Interviewer: The target is the SH3 domain of human SH3 domain-binding protein 4.

Target sequence: SSLKFGKLLKTVVRQNKNHYLLEYKKGDGIALLSEERVRLRGQLWTKEWYIGYYQGRVGLVHTKNVLVVGR

Starting minibinder: LSIAARLIAALFGFFLKMMIDQKLIKNFLIRVHKGGRIEVSFEPESEDKETLKEISENIEILSKAVKKMDYILERKGNTLFIKPIKQ

Structure prediction before any mutation:
Amino acid sequence: SSLKFGKLLKTVVRQNKNHYLLEYKKGDGIALLSEERVRLRGQLWTKEWYIGYYQGRVGLVHTKNVLVVGR
Amino acid sequence: LSIAARLIAALFGFFLKMMIDQKLIKNFLIRVHKGGRIEVSFEPESEDKETLKEISENIEILSKAVKKMDYILERKGNTLFIKPIKQ
């Protein structure tokens, strides 16, 4: 088996860094480590996230920013 | 150490740190063994029902994620064993 991939639909750069949230560039590929959406407890609970691996980092990517690519 | 094992260790480090920040666990230790086997131990923040339930929900997410990388997660109490499916 292998990891699923997605295509990033938006560029996200953060002025204030967050340890959980990935920063990325529109058009780049991203490996998706979860097929299920993950919700964060607390102040980020209102959004749905995939767990991704991008440029050597594991973190959260907003599900709306990812087009999941078929195998 | 294989690329897959490094990715899995990074995934667990991310989740375990998040669980510390959410006050679900107090601490954790990740040990990477020969053959790509990974052992994770953790100490729950409390033994109350809701805390233990949330820990289990996070572990289930991790279990599903490692299966996509041809690893299997087995839980024995507060210790997780993650190993390649092919032995």
């Amino acid at each position: 088996s292998s990891l699923k991939f997605g295509k990033l639909l938006k560029t996200v750069v953060r002025q204030n860094k967050n340890h959980y949230l990935l920063e990325y560039k529109k058009g780049d590929g991203i490996a998706l480590l979860s097929e299920e959406r993950v919700r964060l407890r607390g102040q980020l609970w209102t959004k749905e996230w995939y767990i991704g691996y991008y440029q050597g980092r594991v973190g959260l990517v907003h599900t709306k920013n990812v087009l999941v690519v078929g195998r | 150490l294989s690329i897959a094992a490094r990715l899995i260790a990074a995934l667990f480090g991310f989740f375990l740190k998040m669980m510390i920040d959410q006050k679900l666990i107090k601490n954790f230790l990740i040990r990477v063994h020969k053959g790509g086997r990974i052992e994770v131990s953790f100490e729950p923040e409390s033994e109350d029902k809701e805390t233990l339930k949330e820990i289990s929900e996070n572990i289930e997410i991790l279990s599903k994620a490692v299966k996509k990388m041809d690893y299997i997660l087995e839980r024995k109490g507060n210790t997780l064993f993650i190993k390649p499916i092919k032995q």

Designer: All structures and binding effects here are computed predictions, presumably reasonable guesses, rather than measurements.

Interviewer: What does the binder mutation F15I do?

Designer: It outperforms the start in silico and becomes the parent sequence. In helix 1, Phe15 rests against target Ile51, whereas Ile15 only grazes it. A smaller hydrophobic side chain may fit more easily, though the contacts alone don't explain the gain.

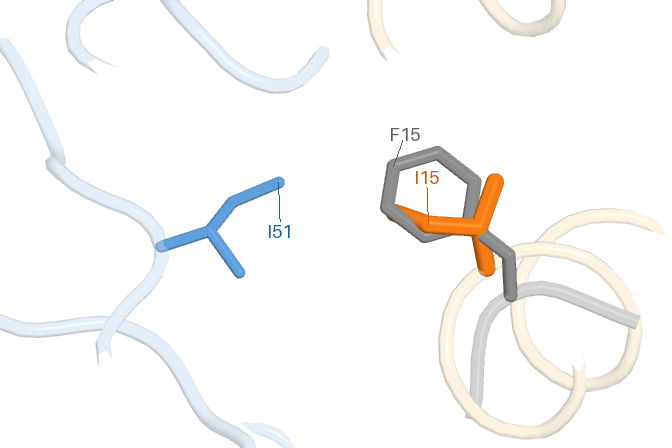
F15I beside target Ile51, with the old side chain gray, the new one orange and target residues blue. Throughout, dashed lines are the polar contacts of just the one model drawn; some don't hold up in repeat predictions, and the text doesn't count them.

Interviewer: And M18L, on the same helix?

Designer: It ranks about the same, so the parent sequence stays. Leucine keeps methionine's contacts with target Tyr20 and Leu40 but loses Val38, which suggests that contact is dispensable.

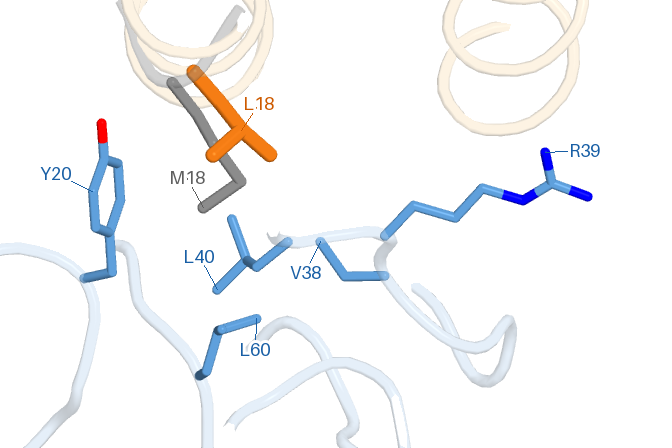
M18L with target Tyr20, Val38, Arg39, Leu40 and Leu60.

Interviewer: What about K67A in helix 2?

Designer: It is predicted to be tolerated, with no gain, and isn't kept. Neither lysine nor alanine makes a lasting contact with the target here.

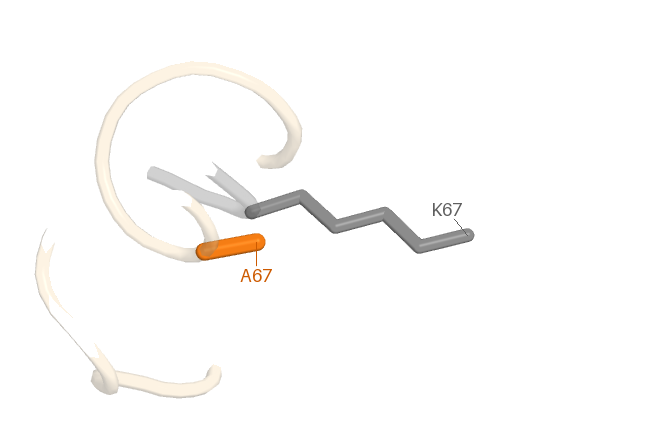
K67A, with no target residue near enough to show.

Interviewer: How does A10R+M18L+F81Y fare?

Designer: It ranks about level with the parent sequence, which stays. In helix 1, Ala10 only brushes target Val58, while the longer Arg10 hydrogen-bonds to target Tyr53 and the Gly56 backbone. Leu18 again loses target Val38, and binder position 81, in strand 4, stays out of contact. The new bonds bring no net predicted benefit.

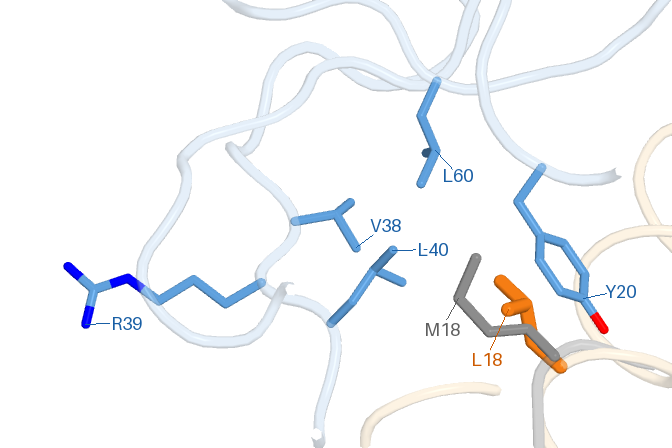
M18L from this mutant, with target Tyr20, Val38, Arg39, Leu40 and Leu60.

Interviewer: And A10D+A65E?

Designer: This mutant ranks lower and is dropped. Asp10 only skims target Tyr53, Gly56 and Val58. In helix 2, Ala65 grazes target Leu33, whereas Glu65 presses against it and hydrogen-bonds to target Ser34. Placing carboxylates near hydrophobic surface may cost more than those bonds repay, but neither mutation is isolated.

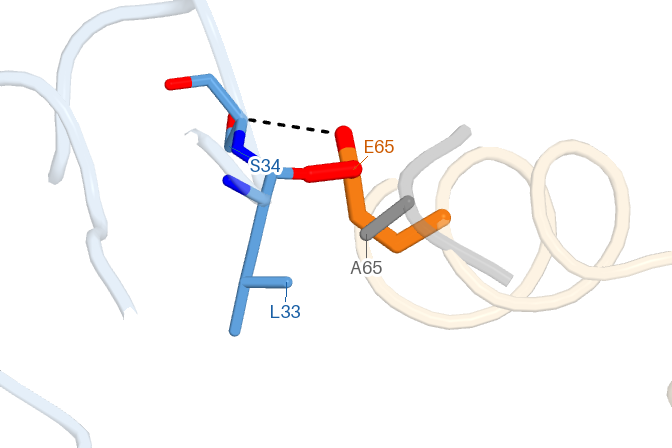
A65E with target Leu33 and Ser34.

Interviewer: What happens with G13N+E39K?

Designer: It ranks slightly higher and becomes the parent sequence. Neither position 13 in helix 1 nor position 39 in strand 2 holds a target contact, before or after. Elsewhere, binder Lys68 gains contact with target Leu3, and binder Gln22 stops packing against target Arg41. These shifts don't clearly explain the gain.

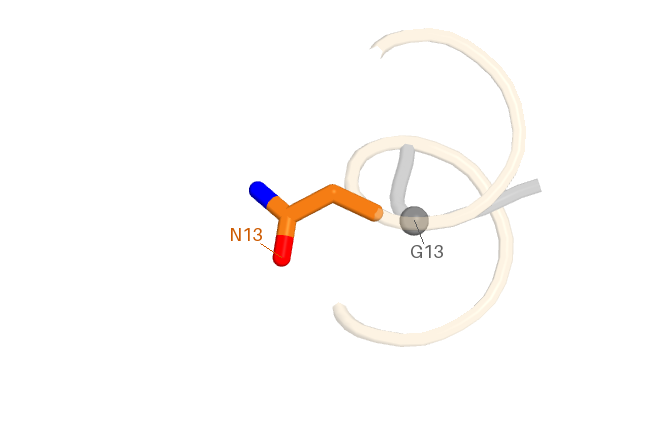
G13N, with no target residue near enough to show.

Interviewer: What about combining M18L+K67A?

Designer: The pair is predicted to be neutral and isn't carried forward. Leu18 holds target Tyr20 and Leu40 without Val38, and Ala67 just reaches target Ser1. That agrees with each mutation's earlier result.

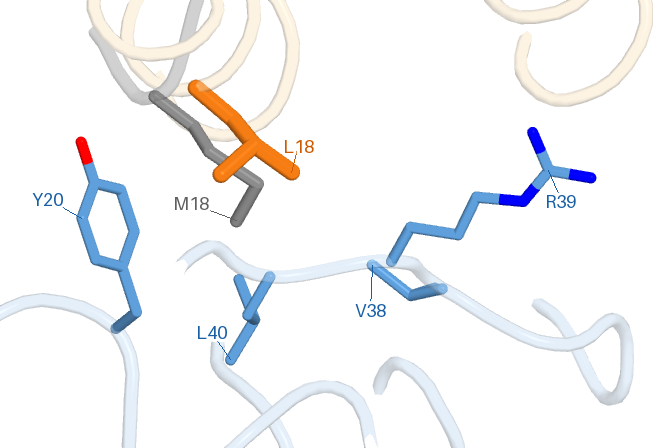
M18L with target Tyr20, Val38, Arg39 and Leu40.

Interviewer: And I15Q+M18L+Q22E, all in helix 1?

Designer: It underperforms badly in silico and is rejected. The binder cannot be placed reliably, so its new contacts are unknown. In the parent sequence, Ile15 lies near target Ile51, and Gln22 makes a backbone hydrogen bond with target Arg41. Since M18L is tolerated elsewhere, suspicion falls on polarity at 15, charge at 22, or both.

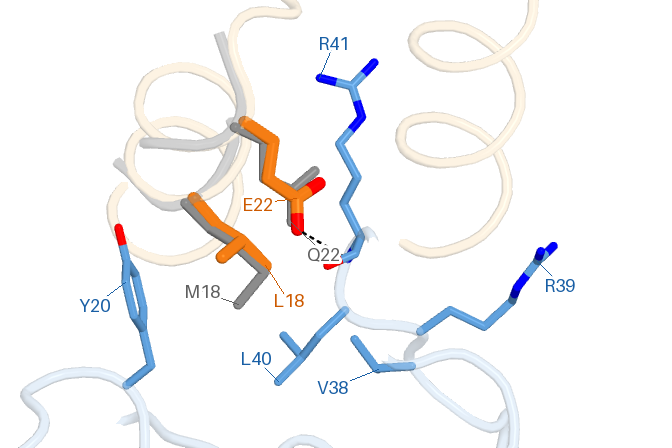
M18L and Q22E with target Tyr20, Val38, Arg39, Leu40 and Arg41.

Interviewer: What does I15H do alone?

Designer: It is predicted to be damaging, so isoleucine stays. Both side chains only graze target Ile51, but binder Met18 loses target Leu40, binder Asp21 stops packing against target Tyr20, and binder Lys64 loses its salt bridge to target Glu36. Despite some new packing elsewhere, a polar ring seems to suit this hydrophobic neighborhood poorly.

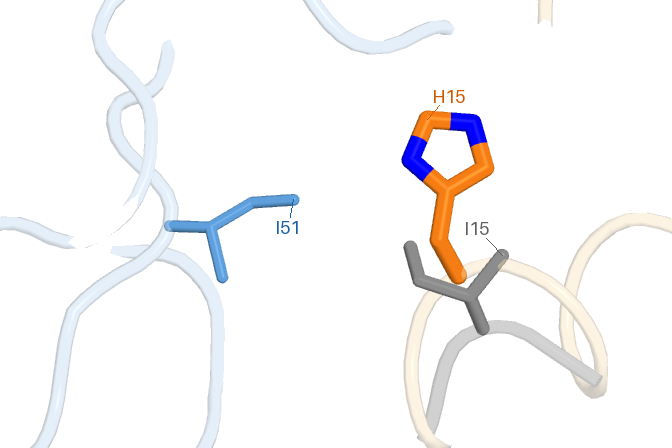
I15H beside target Ile51.

Interviewer: And the reversion K39E?

Designer: The ranking hardly moves, and Lys39 stays. Neither residue engages the target, so charge here seems unimportant. This hints that G13N accounts for the earlier gain, though that gain is small.

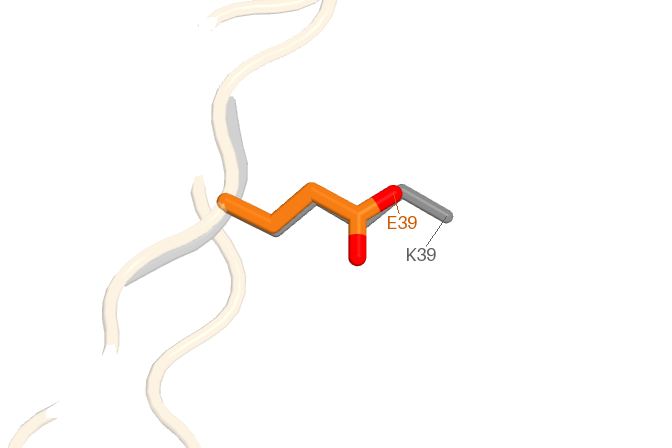
K39E, with no target residue near enough to show.

Interviewer: How about R31E+K67A?

Designer: It ranks lower and is set aside. Position 31, in strand 1, has no stable target contact with either residue, and Ala67 merely brushes target Ser1. K67A is tolerated elsewhere, so the charge reversal is the likelier cause. It might affect the binder's fold or overall electrostatics, but direct contacts don't explain it.

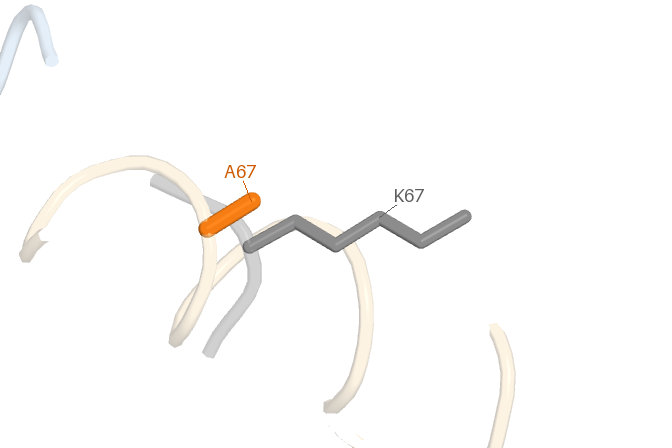
K67A from this pair, with no target residue near enough to show.

Interviewer: What comes of E57W+K68Y in helix 2?

Designer: It ranks far lower, leaving the parent sequence in place. Glu57 skims target Arg39, and the bulky Trp57 only skims target Val38, Arg39 and Leu40. Lys68 has a backbone-to-backbone hydrogen bond with target Ser2 and leans on Leu3. Tyr68 instead bonds to the target's Lys4 backbone and lies against Lys4, Leu33 and Glu35. A poorly buried tryptophan or the altered hold on the target's N-terminus could be responsible.

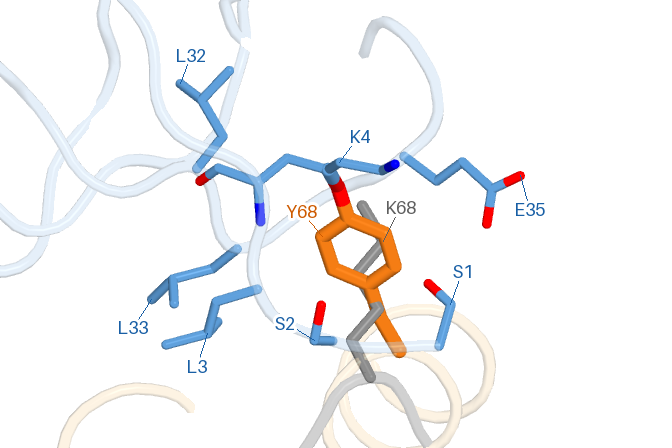
K68Y with target Ser1 through Lys4, Leu32, Leu33 and Glu35.

Interviewer: And A10R+I15L+M18L?

Designer: This is predicted to be slightly advantageous and becomes the parent sequence. Arg10 trades alanine's faint touch on target Val58 for a hydrogen bond to the target's Gly56 backbone. Leu15 loses touch with target Ile51 while binder Phe14 settles against it, and Leu18 keeps target Tyr20 and Leu40. Binder Lys17 gains a backbone hydrogen bond to target Tyr20, and binder Lys68 a salt bridge to target Glu35. No single mutation can take the credit.

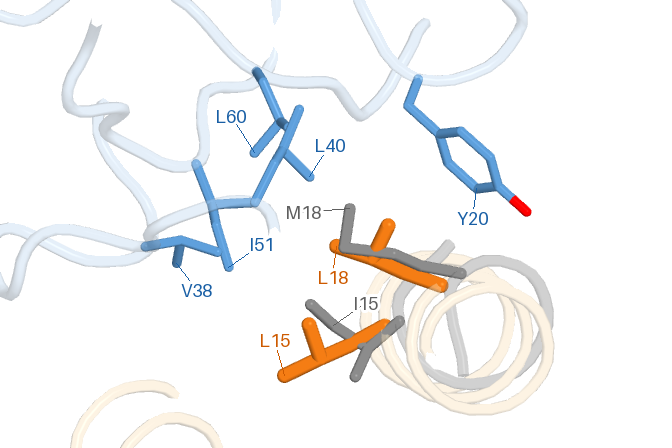
M18L and I15L with target Tyr20, Val38, Leu40, Ile51 and Leu60.

Interviewer: What about K17D in helix 1?

Designer: It ranks about the same and isn't adopted. Asp17 loses lysine's backbone hydrogen bond to target Tyr20 and forms no lasting replacement. The binder also docks differently, so this says little about that bond's value.

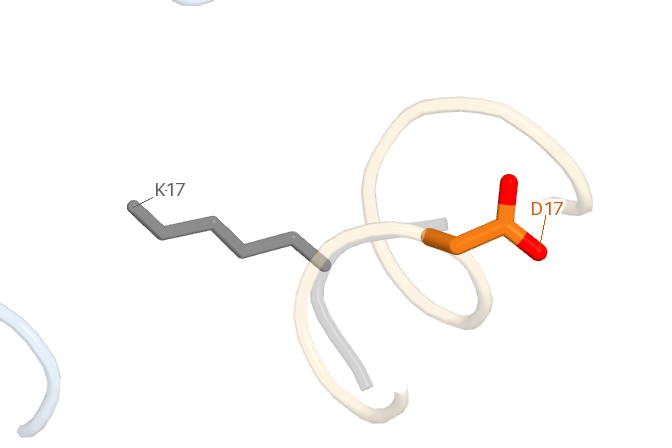
K17D, with the old binder laid onto the new pose and no target residue near enough to show.

Interviewer: And going back with L18M?

Designer: It performs comparably in silico, so Leu18 stays. Methionine keeps target Tyr20 but exchanges Leu40 for Leu60. Either hydrophobic side chain appears to suit this patch.

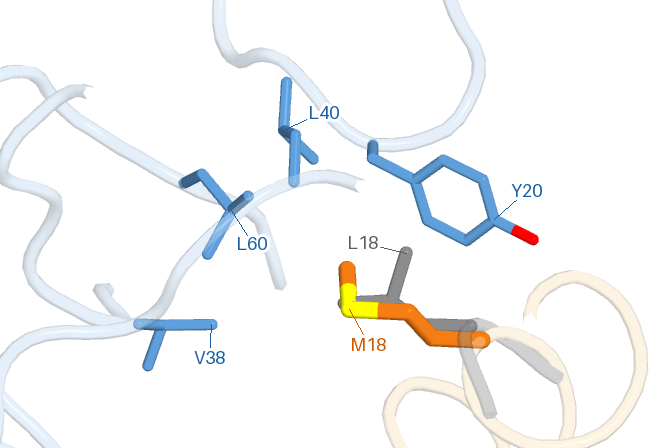
L18M with target Tyr20, Val38, Leu40 and Leu60.

Interviewer: How does K67A+I72V do?

Designer: It is predicted to be tolerated without benefit and isn't kept. Ala67 gains a hydrogen bond to target Ser1 through its backbone, which needs no particular side chain. Position 72, in strand 3, has no persistent target contact either way.

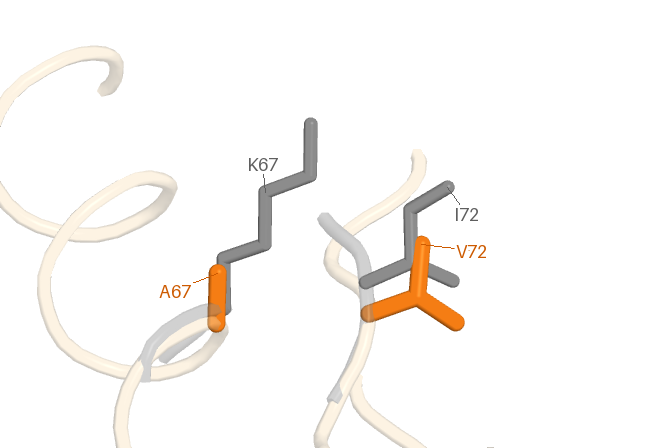
K67A and I72V, with no target residue near enough to show.

Interviewer: Which design ranks highest overall?

Designer: The one carrying A10R+G13N+F15L+M18L+E39K. It far outperforms the start in silico, and its predicted interface is moderately confident.

Its sequence is: LSIAARLIARLFNFLLKLMIDQKLIKNFLIRVHKGGRIKVSFEPESEDKETLKEISENIEILSKAVKKMDYILERKGNTLFIKPIKQ

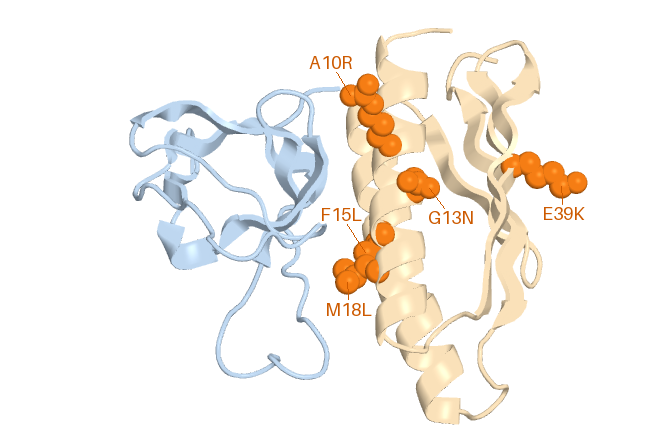
The final complex, with the target pale blue, the binder pale orange and side chains that differ from the start as orange spheres.

Interviewer: So what does this target want from a binder?

Designer: The predictions favor a hydrophobic face on helix 1. Binder Leu7 and Leu11 together cover target Leu33, Ile51 and Tyr53, while binder Phe14 meets target Tyr20, Ile51 and Val58 through Leu60, although no mutant tests those binder positions. Position 15 does best with isoleucine or leucine, and 18 accepts leucine or methionine. Arginine at 10 can reach the target's backbone, though its own benefit is unproven.

Polar contacts surround that face in the model. Binder Lys17 and Asp21 hydrogen-bond to target Tyr20, and binder Gln22 to target Arg41. Binder Glu54, Lys64 and Lys68 complement the charges of target Arg41, Glu36 and Glu35, respectively, while binder Lys68 and Met69 rest on target Leu3.

The predictions disfavor histidine or phenylalanine at 15, the acidic combinations A10D+A65E and R31E+K67A, and especially I15Q+M18L+Q22E and the aromatic pair E57W+K68Y. Added contacts alone don't guarantee better predicted binding.